# Designing a minibinder for an immunity protein 52 domain

The target was an immunity protein 52 domain-containing protein from Archangiaceae.

Target sequence: MPATRENQIGMIVYAPALAGDDGRTLAVVHAMERAHPGLRIGLMISDEGKLIPLPDRDAFVARESSRGEMPPLRSTDDNFRVSVTGWGKPAGISPGGRAQFEFHVALPLSAAGSAAAAALLEAVAEDARAFWGHATPFSAGVDIARQTKNRPDGLEPPPRGLPVIKSPVAMRSPEIPHRLGWLNYWSDAAARAIGFPDPARDAELVSRSRRTATGGWVVMLTDAPLDLDNPAHLDALKRAYERFPEIGGRSTP

Starting binder: SIVELIYLVFDEDEMDDDVVDALDEIEKAGGDLSKVDPEILKKLQKKAKYKVYIFVILKKSLNS

All structures and binding effects here are model predictions, and experiments might show something different.

## The first helix and the loop after it

The first mutant changed the binder's E to Q at position 4, where the glutamate had formed a salt bridge with target R74. The predicted effect was strongly negative, and the model could not place the binder reliably. Glutamine has a similar size but no charge, so the ionic pairing probably mattered.

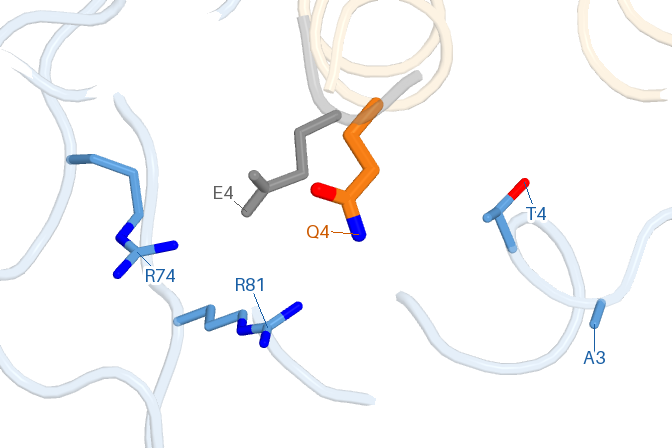
E to Q at position 4 near target R74 and R81, with the old side chain gray, the new one orange and target residues blue. These views use one predicted model apiece and draw its polar contacts as dashes; the text goes by what most predictions agree on, which may be fewer bonds.

Next came D to G at position 11. The aspartate had rested against target H104, close to the negatively charged E102. This mutant came out far ahead in the prediction and became the parent sequence. Glycine only grazed target I12, H104 and F138, while binder Y7 gained a hydrogen bond to the backbone of target R5. Relief of charge repulsion likely helped, perhaps along with glycine's backbone freedom.

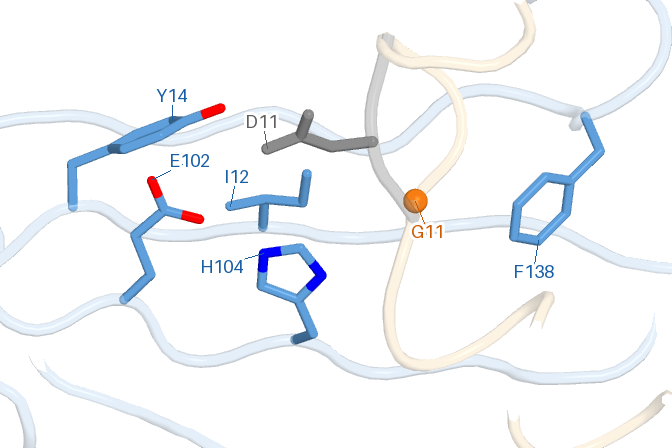
D to G at position 11, with target E102, H104 and F138.

The replacement of E to D at position 14 shortened a side chain that had just brushed target A145. It was expected to hurt binding and was dropped. The aspartate made no lasting contact, and binder E12 shifted off target G10 and F138, suggesting an indirect effect on the loop.

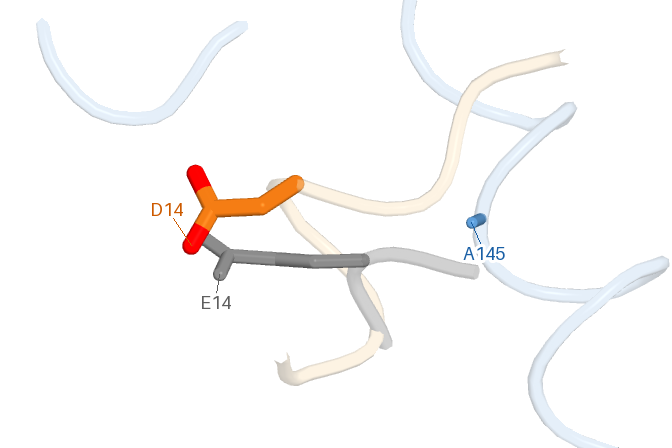
E to D at position 14, beside target A145.

## The flanking helices

One mutant combined E to Y at position 27 with Y to N at position 53. E27 had hardly reached target A3, whereas Y53 lay against target M70, P71 and P72 and hydrogen-bonded to the M70 backbone. The calculation strongly disfavored the pair and gave no dependable binding arrangement. Losing an aromatic ring from that nonpolar patch is a plausible cause, though either replacement could be responsible.

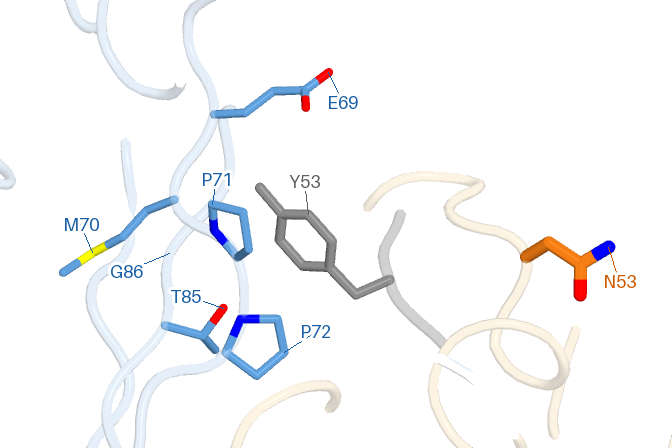
Y to N at position 53, overlaid on the parent's pose beside target M70, P71 and P72.

## The loop along the target's strands

Another mutant carried E to M at position 14, again replacing the glutamate at the edge of target A145. By the model, it was much less likely to bind. Methionine touched A145 just as lightly, so its own contacts do not explain the drop. As with aspartate, binder E12 lost its hold on target G10 and F138, hinting that E14 helped position the loop.

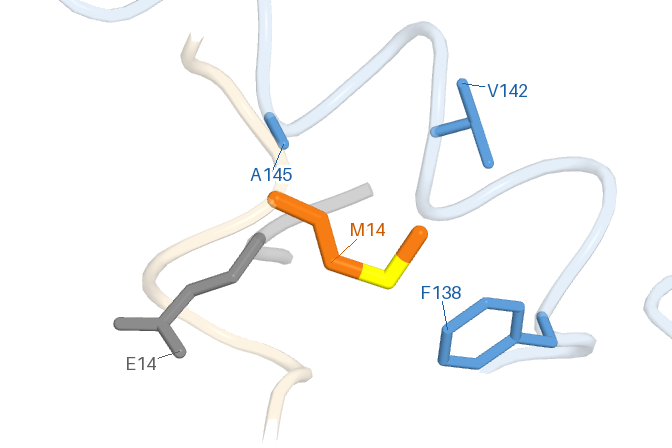
E to M at position 14, with target F138, V142 and A145.

The replacement of E to P at position 12 removed a glutamate that had lain against target G10, T136 and F138 and hydrogen-bonded to H134. The predicted effect was positive, and proline was carried forward. It kept the packing without the hydrogen bond. Its ring restricts the backbone and may have held the loop in a suitable shape.

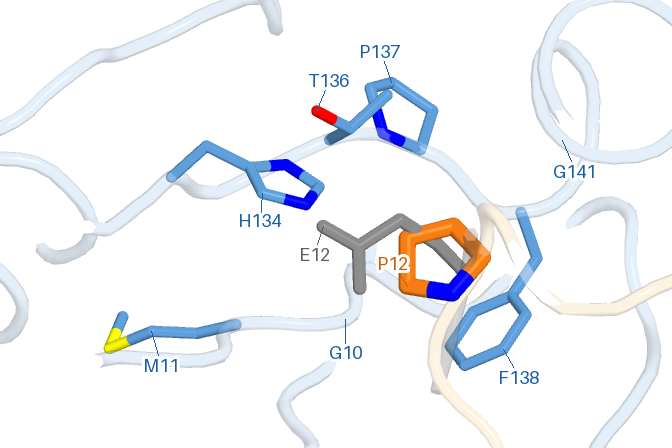
E to P at position 12, with target G10, H134, T136 and F138.

Then came P to I at position 12, exchanging the ring that sat on target G10, T136 and F138 for a branched side chain. This mutant came out behind, and proline stayed. Isoleucine kept those contacts and also reached target I12, H134 and A135, so backbone shape seemed to matter more here than extra packing.

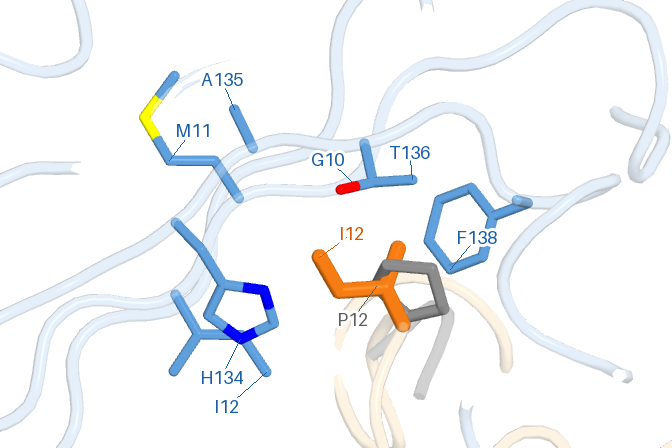
P to I at position 12, with target G10, H134, A135, T136 and F138.

The next mutant paired G to I at position 11 with Y to K at position 53. Glycine had skimmed target I12, H104 and F138, and tyrosine had contacted target M70, P71, P72 and W87. Together, the replacements were expected to hurt greatly and were discarded. Isoleucine pressed against target G10, I12 and H104, while binder P12 moved off target G10 and T136. Lysine retained only P71 and P72. A crowded loop, poorer cover of the nonpolar patch, or both could account for the result.

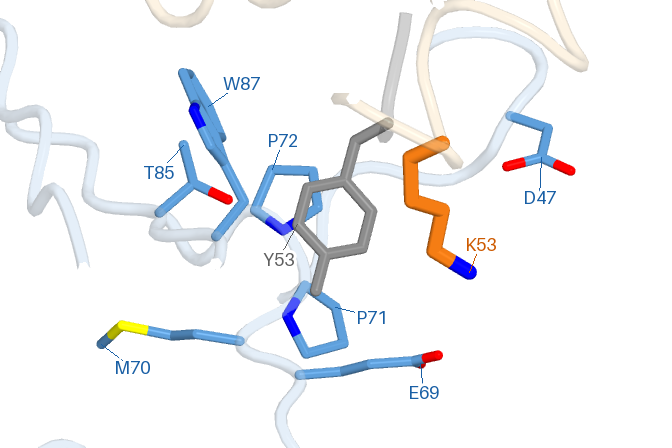
Y to K at position 53, with target M70, P71, P72 and W87.

The replacement of D to E at position 13 lengthened a side chain that had formed a salt bridge with target R179. Predicted binding was essentially unchanged, so the parent sequence remained. Glutamate hydrogen-bonded to target Y14 and H134 and lay against I144 and R179, apparently an even trade for the salt bridge.

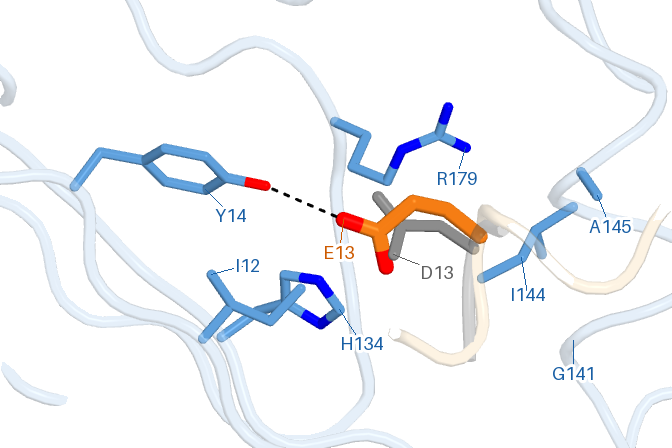
D to E at position 13, with target Y14, H134, I144 and R179.

## Around the central contacts

In the second helix, V to S at position 20 replaced a valine in faint contact with target R5 and V142. The calculation had no real preference, and valine was retained. The new residue's backbone hydrogen-bonded to target R5, but binder M15 lost contact with target V142, so the changes may have canceled.

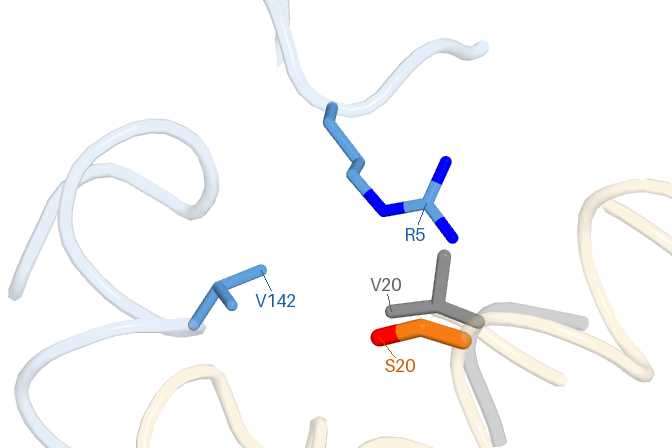
V to S at position 20, with target R5 and V142.

Another mutant joined V to S at position 9 with D to E at position 13. Valine had leaned on target W87, its backbone hydrogen-bonded to H104, while aspartate had paired with target R179. This combination was more likely to bind, by the model, and became the parent sequence. Serine only brushed W87 and H104, glutamate again bonded to target Y14 and H134, and binder L5 gained contact with target I45. Since E13 alone had been neutral, serine appears to have made the difference, by itself or in concert with E13. The smaller side chain may have let the helix settle.

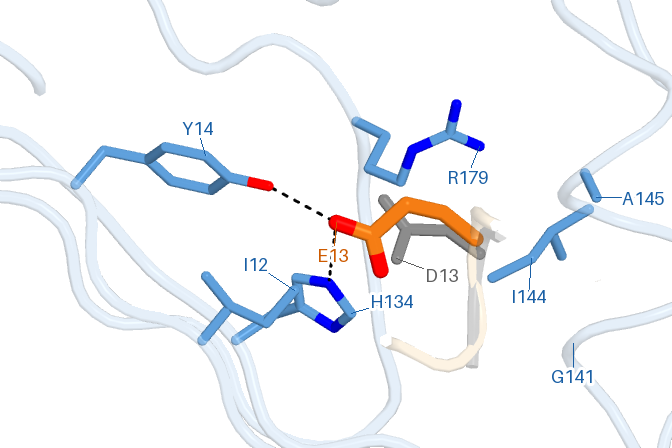
D to E at position 13 in the double mutant, with target Y14, H134, I144 and R179.

## The far loop and fourth helix

The replacement of Y to N at position 50 removed a ring that had rested on target P90 and I93. The mutant came out level in the prediction and was not adopted. Asparagine touched only I93, suggesting that the P90 contact contributed little.

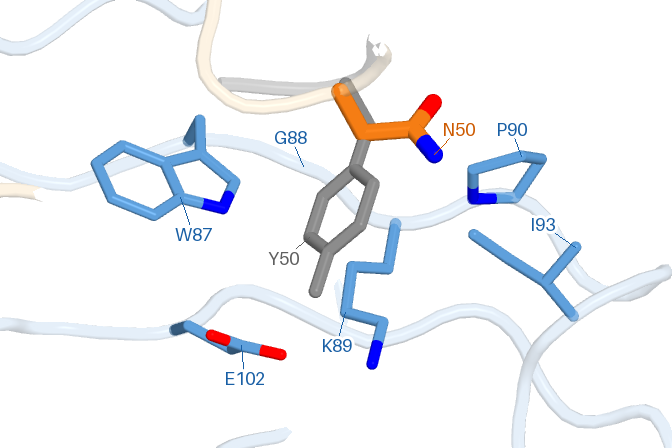
Y to N at position 50, with target P90 and I93.

Next, Y to F at position 53 accompanied I to V at position 57. Tyrosine had covered target M70, P71, P72 and W87 and bonded to the M70 backbone, while isoleucine had touched target D47. The predicted effect was neutral, leaving the parent sequence in place. Phenylalanine still covered M70, P71 and P72, and valine still reached D47. The aromatic ring therefore seemed more important than its hydroxyl.

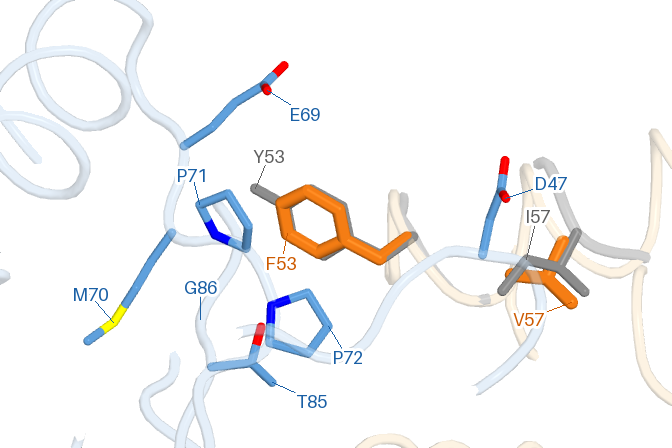
Y to F at position 53 and I to V at position 57, with target D47, M70, P71 and P72.

## The strand-facing surface

A further mutant combined L to M at position 5 with L to F at position 8. L5 had contacted target I45 and P72, and L8 had nestled among target P72, S83, V84, T85, H104 and V105. The calculation heavily disfavored the pair, and both leucines stayed. Methionine kept the same partners, but phenylalanine reached I45 and lost its packing with V84, H104 and V105. The ring may have fitted poorly, although neither replacement was tested alone.

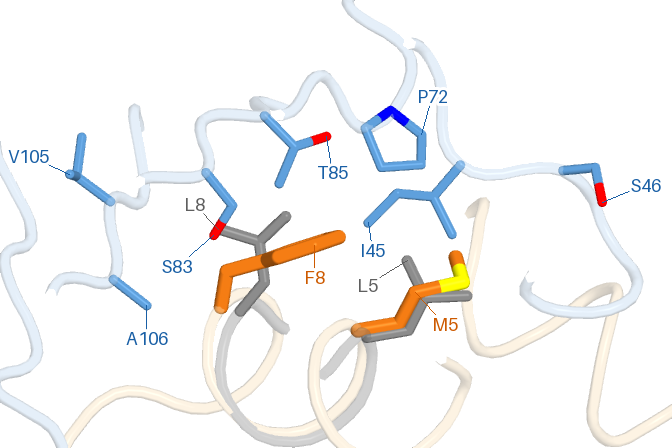
L to M at position 5 and L to F at position 8, with target I45, P72, S83, T85 and V105.

Another paired P to K at position 12 with D to E at position 24. Proline had sat against target G10, H134, T136 and F138, and aspartate had formed a salt bridge with target R5. The mutant fell far behind in the prediction and was set aside. Glutamate preserved the bridge, but lysine touched only target T136 and G141. Binder E13 also lost its bond to target H134 and approached the like-charged E102. This suggests a disturbed loop, though the replacement at position 24 may have contributed.

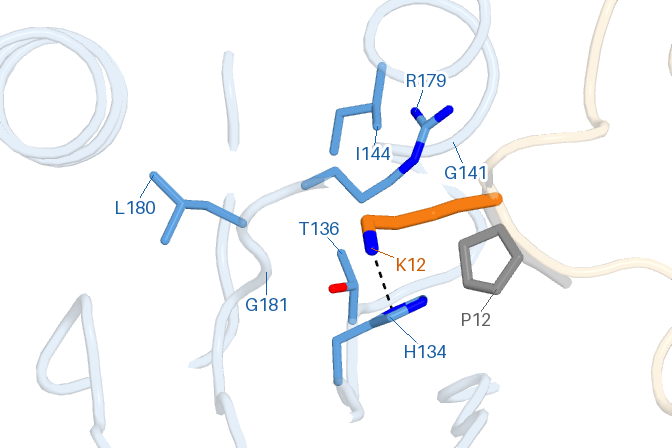
P to K at position 12, with target H134, T136 and G141.

## What this target wants from a binder

The best design carried S9, G11, P12 and E13. It had a confidently modelled interface and was predicted to be far more likely to bind than the starting binder.

Final binder: SIVELIYLSFGPEEMDDDVVDALDEIEKAGGDLSKVDPEILKKLQKKAKYKVYIFVILKKSLNS

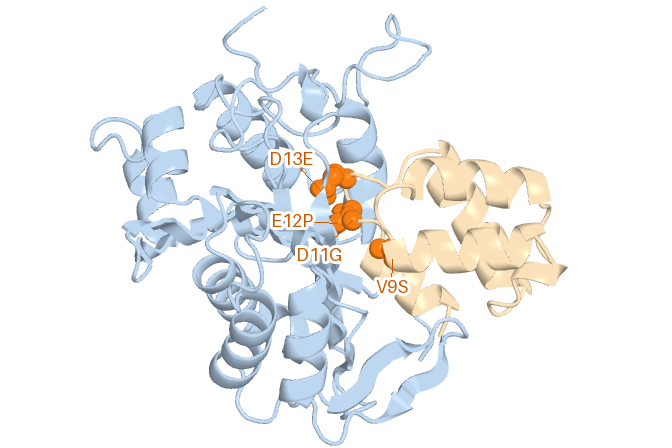
The final complex, with the target pale blue, the binder pale orange and side chains that differ from the start as orange spheres.

The predictions favor a first helix with an acidic residue at position 4 facing target R74, and leucines at positions 5 and 8 against the target's strands and P72. Small serine suited position 9, at least alongside E13. In the loop, they favor glycine at 11, proline at 12 and glutamate at 14, with either acid at 13. An aromatic ring at 53 appears to suit target M70, P71 and P72, while positions 20, 50 and 57 tolerated the smaller residues tried.

Binder Y7 against target R5 and F138, and the salt bridges from binder D17, D24 and K60 to target R146, R5 and D47, also featured in the final interface, though their importance was not isolated.

The calculations argue against neutralizing position 4, placing a negative charge near target E102, or giving up the loop's proline for extra contacts. More tentatively, since these came in paired replacements, they discourage bulk at positions 8 and 11 and polar, nonaromatic side chains at 53.